Q: The target is an AMP-binding enzyme C-terminal domain-containing protein from Euteleosteomorpha: MIIRRGENIYPAEIEQFLHTHPKVQEAQVIGVRDERMGEQVCACIRLKEGQDCSREEIRDFCKGQISHFKIPHYVCVCDSYPLTASGRSRRSN
The starting binder is a nanobody: QVQLQESGGGLVQAGGSLRLSCAASGSISRILGMGWYRQAPGKEREFVAGIIGYDRINYADSVKGRFTISRDNAKNTVYLQMNSLKPEDTAVYYCAVRKVYNYDDDGGVLRARNYWGQGTQVTVSS

Predicted complex (target, then binder):
Amino acid sequence: MIIRRGENIYPAEIEQFLHTHPKVQEAQVIGVRDERMGEQVCACIRLKEGQDCSREEIRDFCKGQISHFKIPHYVCVCDSYPLTASGRSRRSN
Amino acid sequence: QVQLQESGGGLVQAGGSLRLSCAASGSISRILGMGWYRQAPGKEREFVAGIIGYDRINYADSVKGRFTISRDNAKNTVYLQMNSLKPEDTAVYYCAVRKVYNYDDDGGVLRARNYWGQGTQVTVSS
């Protein structure tokens, strides 16, 4: 749960929406602390093989579909070792 | 850059306990997660436990029920409580911090990588 300006933001809701993006293999939404901007929503995106994606493309996908305050401020491409046992999509290993 | 200071390793008998600590300092903005990996001689570095964001905790199957990860957000410190230690837990344990490393604000995506501590030796004797 991320709290911004007295509002609760639930990462799973945003993650479920981002998984509908045709280029997205996996999304993890987290709060990150910024020295100057406080806590911000970050979407850590694992792209499908051979895909490329910009921050603007992800944010534009969200506009008009989820509330503006839930739209990830940061988009981070996650292409190396995440802090998990598998480091992969939901398919079991 | 982010600096990682690990402590708490040592020699312990099987069945014993150790508590590892890792403090992050310096460039600590936009940390995505913190955790622990380990590497035994001749083996690949393997995931042990991690915290993504503030509250998403993951463990390797081999340590579930024996190890507990926790984080002190005010101190930017991650801990690994290791109970019921076995000889197979013998390894160098590395603190890992995953954080954003670039400043591209012009519509590009941010990139993250793991940053590593120097490692602390844990030796479990039979």
């Amino acid at each position: 749960m991320i709290i911004r300006r007295g509002e609760n933001i639930y990462p799973a809701e945003i993650e479920q929406f981002l998984h509908t993006h045709p280029k997205v293999q996996e999304a993890q939404v987290i709060g990150v602390r910024d020295e100057r901007m406080g806590e911000q929503v970050c979407a850590c995106i694992r792209l499908k093989e051979g895909q490329d994606c910009s921050r603007e493309e992800i944010r534009d996908f969200c506009k008009g579909q989820i509330s503006h305050f839930k739209i990830p401020h940061y988009v981070c491409v996650c292409d190396s070792y995440p802090l998990t046992a598998s480091g992969r999509s939901r398919r079991s290993n | 850059q982010v600096q990682l200071q690990e402590s708490g390793g040592g020699l312990v008998q099987a069945g014993g306990s150790l508590r590892l600590s890792c403090a992050a300092s310096g460039s600590i903005s936009r940390i995505l997660g913190m955790g622990w990996y380990r590497q035994a001689p001749g083996k690949e570095r393997e995931f042990v436990a991690g915290i993504i964001g503030y509250d998403r905790i993951n463990y390797a199957d081999s340590v579930k029920g024996r190890f507990t990860i926790s984080r002190d957000n005010a101190k930017n410190t991650v801990y690994l409580q290791m109970n019921s230690l076995k000889p197979e837990d013998t390894a160098v344990y590395y603190c890992a911090v995953r954080k954003v490393y670039n400043y591209d604000d012009d519509g590009g995506v941010l990139r993250a990588r793991n940053y590593w501590g120097q490692g602390t030796q844990v030796t479990v004797s039979s």
Where do they meet?

A: Every structure and outcome here is computed, with no measurement behind it. Numbering runs sequentially along each chain. The binder's CDR1 and CDR2 lie by the target's I30 to R33 strand, CDR3 follows its Y74 to V77 strand, and framework residues meet its P82 to A85 stretch. This design is our reference until another beats it.

Q: Binder R56 forms a salt bridge with target E15 and hydrogen-bonds to V29's backbone, while R111 grazes C76. Assess whether R56N+R111Y damages predicted binding.

A: It does; predicted binding suffers badly, and no reliable pose emerges. Asparagine is short and uncharged, so losing the bridge is a plausible cause, though the swaps aren't separated.

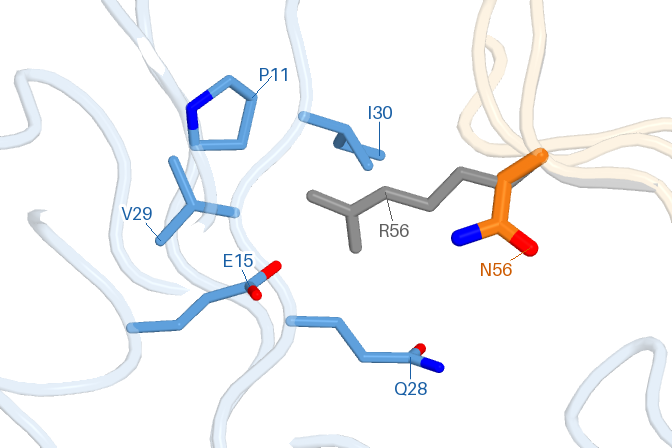
R56N overlaid on the reference pose near target E15 and V29, with old side chains gray, new ones orange and target residues blue. These views use one predicted model apiece and draw its polar contacts as dashes; the description keeps to bonds found in a majority of the models.

Q: Binder G33 and G35 brush target L83, and V100 brushes C76. Does modelled binding survive G33S+G35V+V100P intact?

A: No, it weakens, and the binder's placement becomes uncertain. The glycine sites may lack room for side chains, or proline may distort CDR3.

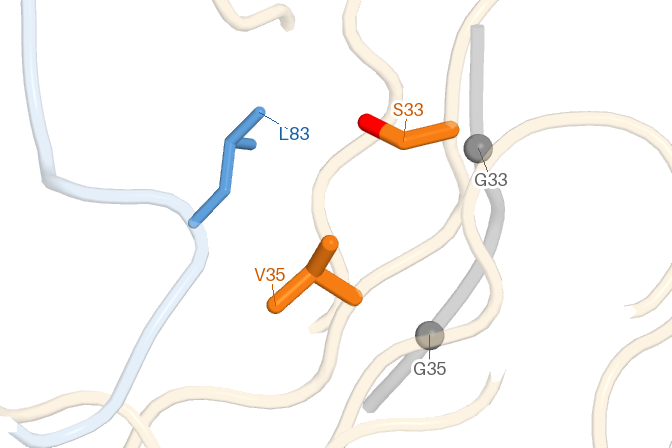
G33S+G35V beside target L83.

Q: Binder R98 rests on target P82, L110 packs against Y74 and C76 while pairing backbones with V75 and V77, and N114 has no steady partner. Is predicted binding lower or higher after R98Y+L110T+N114D?

A: Lower, with no trustworthy pose. Small, polar threonine may cover that hydrophobic patch poorly, but either other swap could contribute.

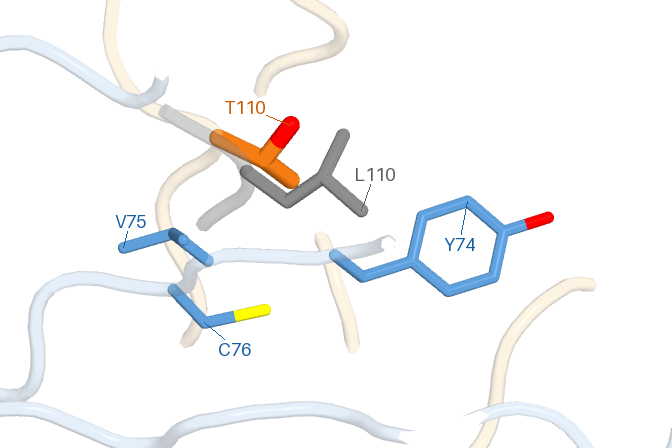
L110T with target Y74, V75 and C76.

Q: Binder Y54 leans on target E39, G107 skims S54 and R55, and L110 lies on Y74 and C76. Does Y54V+G107N+L110I confer improved recognition in the prediction?

A: Yes, predicted recognition improves, making this the reference. V54 forms a backbone hydrogen bond with target G31 and packs along G31 to R33 and E39. N107 packs on target C53 and S54 and bonds backbone to backbone with R55, while I110 keeps leucine's contacts. Binder R30 loses its hold on R33 and Y74. Valine and isoleucine both favor extended backbones, which may suit these strand edges, but the credit can't be divided.

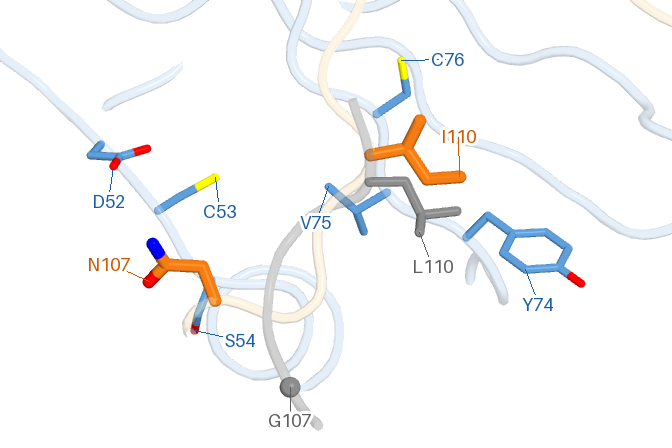
L110I+G107N with target C53, S54, Y74 and C76.

Q: Binder R98 now hydrogen-bonds to target Q28 and touches C78, while G108 hardly reaches R55. Would R98M+G108D hurt how the binder is expected to stick?

A: No, it's predicted to help a great deal, and this becomes the reference. M98 nestles against target C78, P82 and L83, D108 forms a salt bridge with R55, and binder N58 picks up a hydrogen bond to Q28. Both swaps look well matched: a flexible nonpolar chain on a greasy patch, and an acid facing a base.

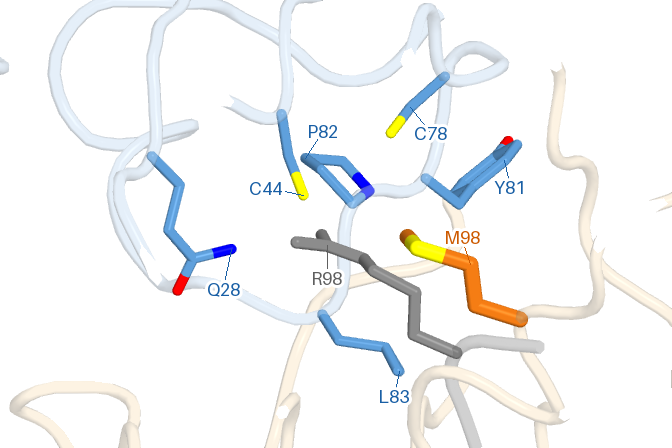
R98M among target Q28, C78, P82 and L83.

Q: Binder I52 packs against target I30, and V109 against S54, R55, V75 and V77. Assess whether I52Y+V109D damages modelled binding.

A: It does; modelled binding suffers severely. Y52 reaches target Q28 as well as I30, but D109 keeps only a glancing touch on R55. A charge probably suits the target's valines poorly, and tyrosine may add crowding.

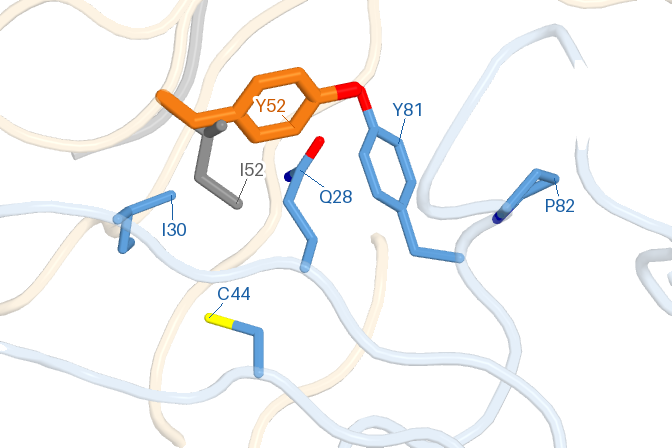
I52Y near target Q28 and I30.

Q: Binder L32 grazes target C76, N107 holds C53 to R55, and R111 now forms a salt bridge with D52. Does predicted binding survive L32Y+N107H+R111T intact?

A: No, it weakens sharply, leaving no dependable pose. Histidine may fit poorly where asparagine sat, but there are no new contacts to show which swap matters.

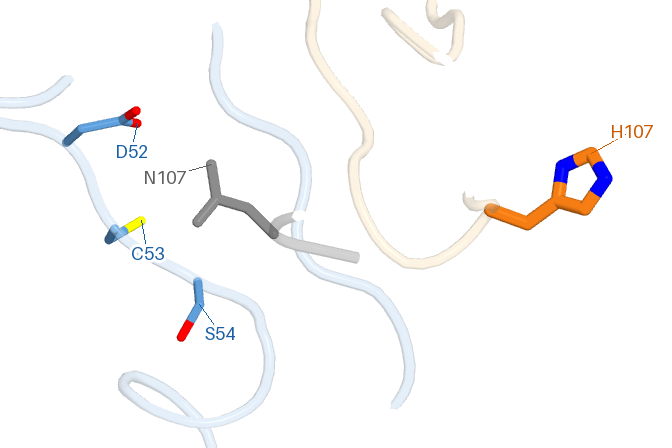
N107H overlaid on the reference pose by target D52, C53 and S54.

Q: Binder A112 pairs backbones with target V77 and D79, and N114 packs on Y81 and hydrogen-bonds to its backbone. Is expected binding lower or higher after A112Y+N114I?

A: Much lower in the prediction. Y112 spreads over target C44 and C76 to C78 but loses the D79 bond, and I114 trades Y81 for L83. Binder Y37 also loses its bonds to the Y81 and L83 backbones. The added packing apparently cannot repay the disrupted hydrogen bonding.

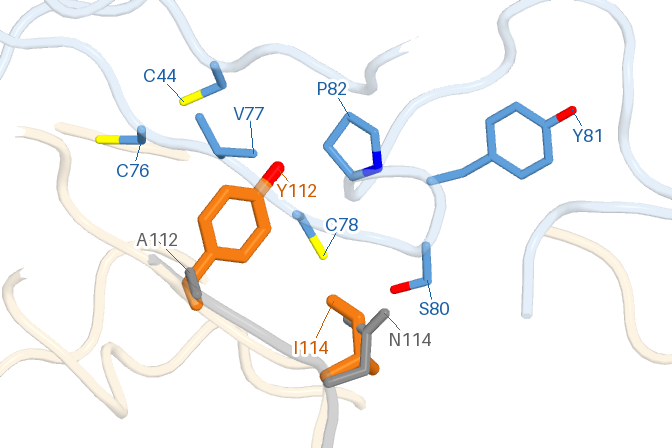
A112Y+N114I with target C44, C76, V77, C78 and Y81.

Q: Binder I52 sits on target I30, and R113 forms a salt bridge with D79. Does I52V+R113T confer improved recognition in the model?

A: No; modelled recognition is essentially unaffected, so the reference stays. V52 touches target I30 and L83, and T113 still rests on D79 without the charge pair. That bridge seems dispensable, and valine seems an adequate stand-in for isoleucine.

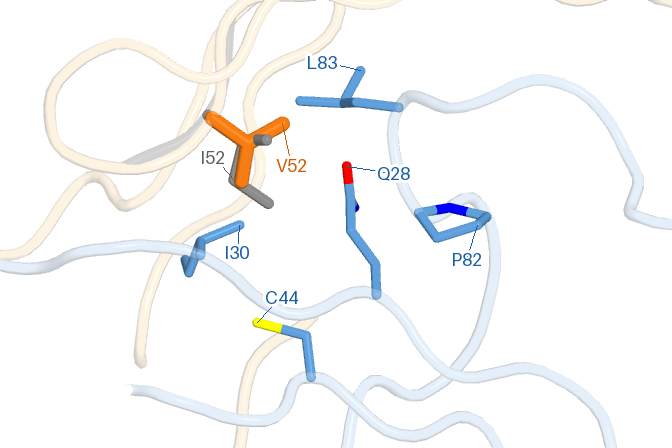
I52V near target I30 and L83.

Q: Binder I52 covers target I30, and D108 pairs with R55. Would I52T+D108Y hurt predicted binding?

A: Yes, it's predicted to hurt greatly, and no convincing pose remains. Tyrosine cannot supply the salt bridge, and threonine puts a hydroxyl by a nonpolar partner; either could be responsible.

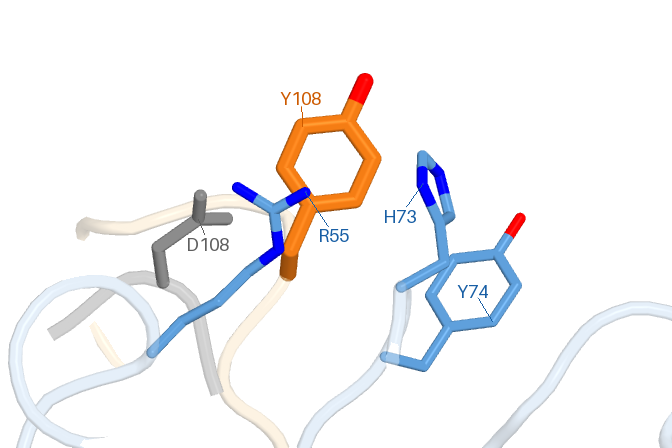
D108Y overlaid on the reference pose near target R55, H73 and Y74.

Q: Binder D55 sits near the like-charged target E39, R111 bridges to D52, and A112 pairs with the V77 and D79 backbones. Assess whether D55N+R111P+A112N damages computed binding.

A: It does; computed binding suffers heavily, and the pose is unresolved. Proline may bend the paired stretch of CDR3, or asparagine may crowd position 112. Any benefit from removing D55's charge is hidden.

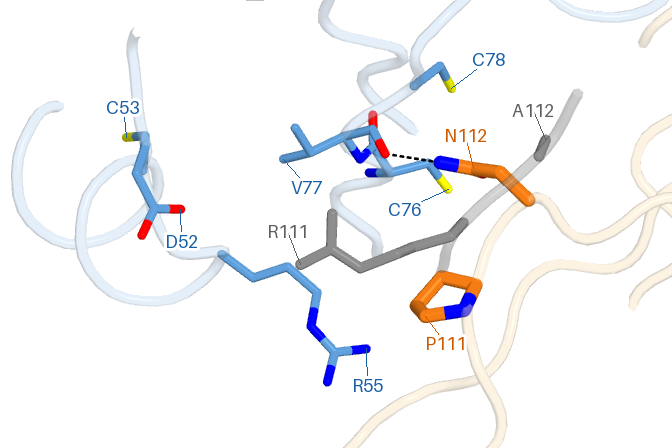
A112N+R111P near target D52, C76, V77 and C78.

Q: Binder Y59 just brushes target A85, and R111 has its salt bridge to D52. Does predicted binding survive Y59V+R111F intact?

A: Yes, about intact, though the reference is kept. V59 has no steady contact, and F111 lies on target V77. Either the bridge contributes little or the new packing makes up for it.

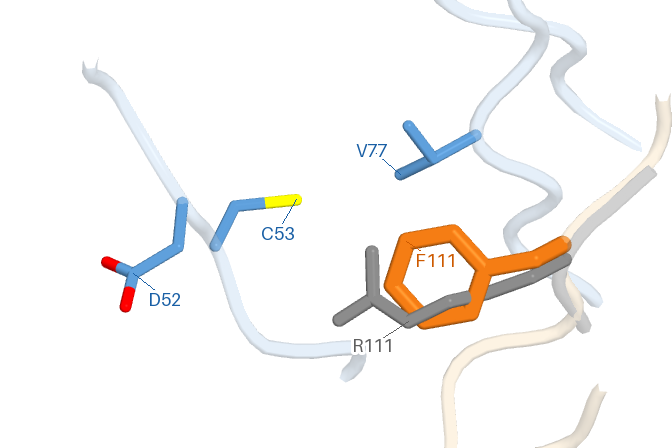
R111F with target D52, C53 and V77.

Q: Binder L32 lightly touches target C76, and N114 bonds to Y81's backbone. Is modelled binding lower or higher after L32F+N114K?

A: Neither; it's predicted to be essentially the same, and the reference holds. F32 packs on target I30 and C76, while K114 keeps the Y81 bond and adds one to S80. Unlike isoleucine, lysine can donate a side-chain hydrogen bond, which may explain why it is tolerated.

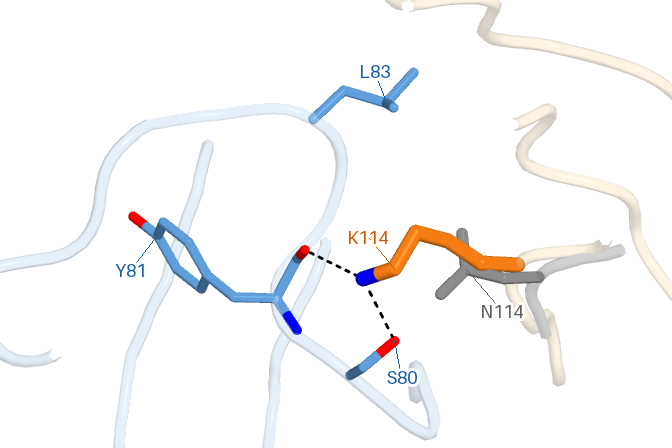
N114K beside target S80, Y81 and L83.

Q: Binder I51 grazes target L83, I52 packs on I30, and N58 hydrogen-bonds to Q28 and L83's backbone while touching T84. Does I51F+I52L+N58Y confer improved predicted recognition?

A: No, predicted recognition worsens. F51 makes no lasting contact, L52 touches target Q28 and I30, and Y58 only skims E15, Q28 and L83. Binder F47 also slips off L83 and T84. Losing asparagine's compact hydrogen bonding is a likely contributor.

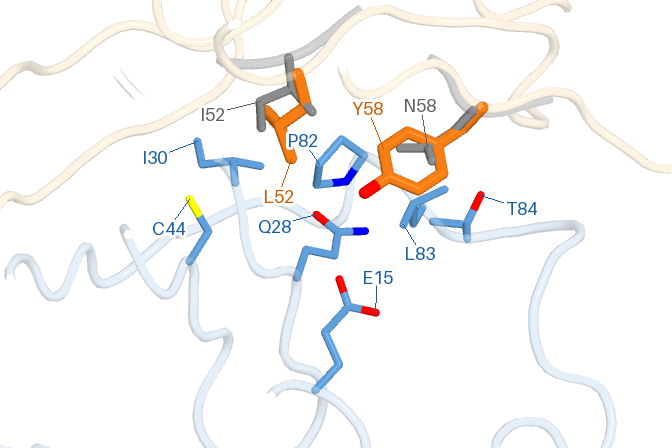
N58Y+I52L among target E15, Q28, I30, L83 and T84.

Q: Binder G35 brushes target L83, V54 lies along G31 to R33 and E39, and R111 pairs with D52. Would G35I+V54Q+R111Y hurt expected binding?

A: Yes, it's predicted to hurt. I35 finds no steady partner, and Y111 rests on target V77, as the tolerated phenylalanine did. Q54 keeps the G31 backbone bond but packs only on R33, and binder Y37 and N58 lose hydrogen bonds. Poorer packing at 54 or bulk at 35 could explain it.

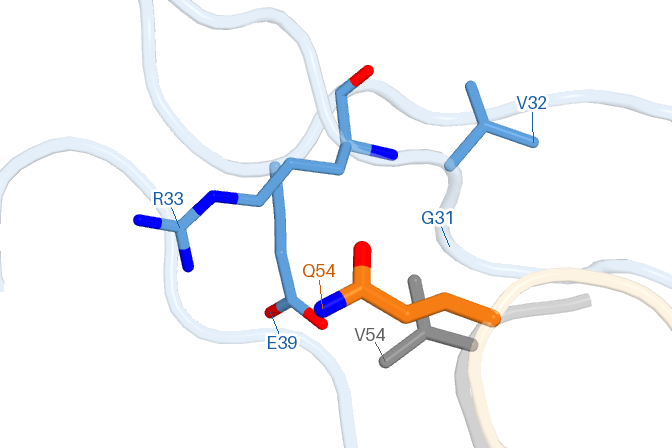
V54Q against target G31, V32, R33 and E39.

Q: Binder V54 hugs the target's G31 strand, N102 has no stable contact, and N107 holds C53 to R55. Assess whether V54Y+N102D+N107D damages predicted binding.

A: It does; predicted binding suffers greatly. Y54 hydrogen-bonds to target E39 but leaves the strand, and D102 still has no partner. D107 keeps the R55 backbone bond but brings negative charge near target D52. Lost strand pairing and repulsion probably both count.

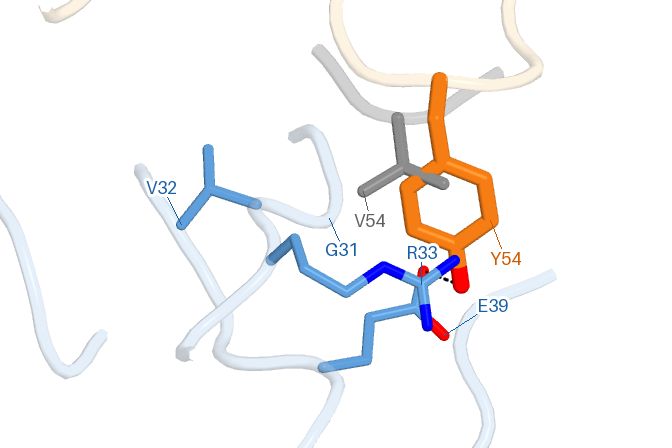
V54Y with target G31, V32, R33 and E39.

Q: Binder M34 and I51 each make slight contact with target L83. Does computed binding survive M34L+I51M intact?

A: Yes, it's predicted to hold about level, leaving the reference unchanged. L34 and M51 still just graze L83, so these conservative swaps probably matter little to the interface.

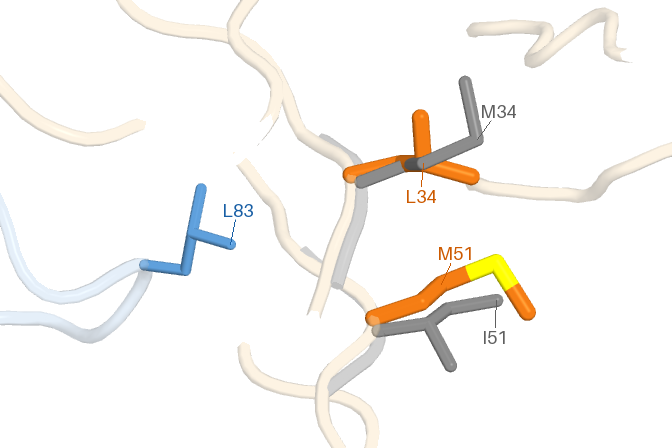
M34L+I51M beside target L83.

Q: Binder G33 skims target L83, and G53 skims I30 and G31. Is predicted binding lower or higher after G33D+G53R?

A: Far lower, with no credible pose. Charged side chains probably fit badly where glycines lay near nonpolar surface, though the binder's own loops could also be strained.

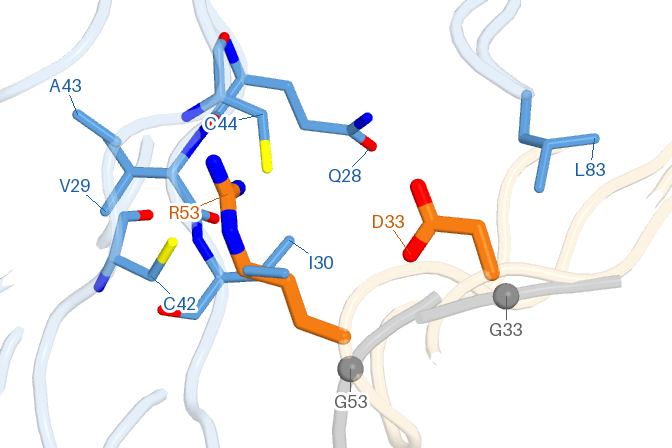
G53R+G33D overlaid on the reference pose near target V29, I30 and L83.

Q: Which design comes out best overall?

A: The one carrying Y54V+R98M+G107N+G108D+L110I, which has a confidently modelled interface and is predicted to bind far better than the start: QVQLQESGGGLVQAGGSLRLSCAASGSISRILGMGWYRQAPGKEREFVAGIIGVDRINYADSVKGRFTISRDNAKNTVYLQMNSLKPEDTAVYYCAVMKVYNYDDDNDVIRARNYWGQGTQVTVSS

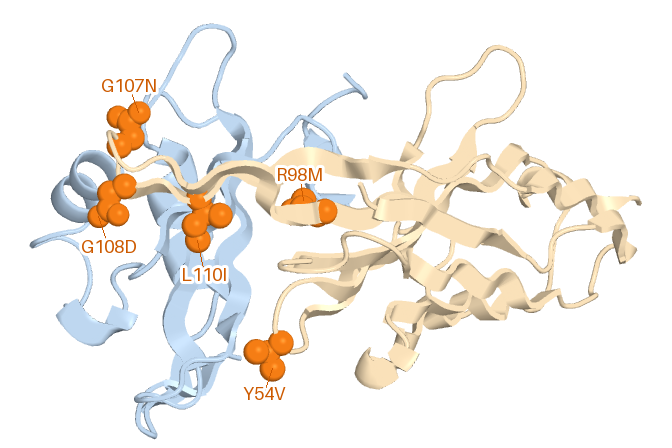
The whole final complex, with the target pale blue, the binder pale orange and side chains that differ from the start as orange spheres.

Q: What does this target want from a binder?

A: The predictions favor backbone pairing along its strand edges, supported by modestly sized nonpolar side chains. That means binder V54 beside target G31, V109 and I110 along Y74 to V77, and a small A112 pairing with V77 and D79. They also favor isoleucine or valine at binder 52 against target I30, and methionine at 98 against C78, P82 and L83, with framework Y37 and F47 covering the Y81 to A85 stretch.

Among polar positions, they favor binder R56 facing target E15, D108 facing R55, N58 between Q28 and L83, a neutral N107 beside C53, and a hydrogen-bond donor at 114 for Y81's backbone. The salt bridges from binder 111 and 113 appear optional.

They disfavor replacing the binder's glycines at 33, 35 and 53, putting acids at 107 or 109, adding bulk at 54, 58 or 112, and placing proline in CDR3. Every round changes several residues together, so each single-position preference remains an inference.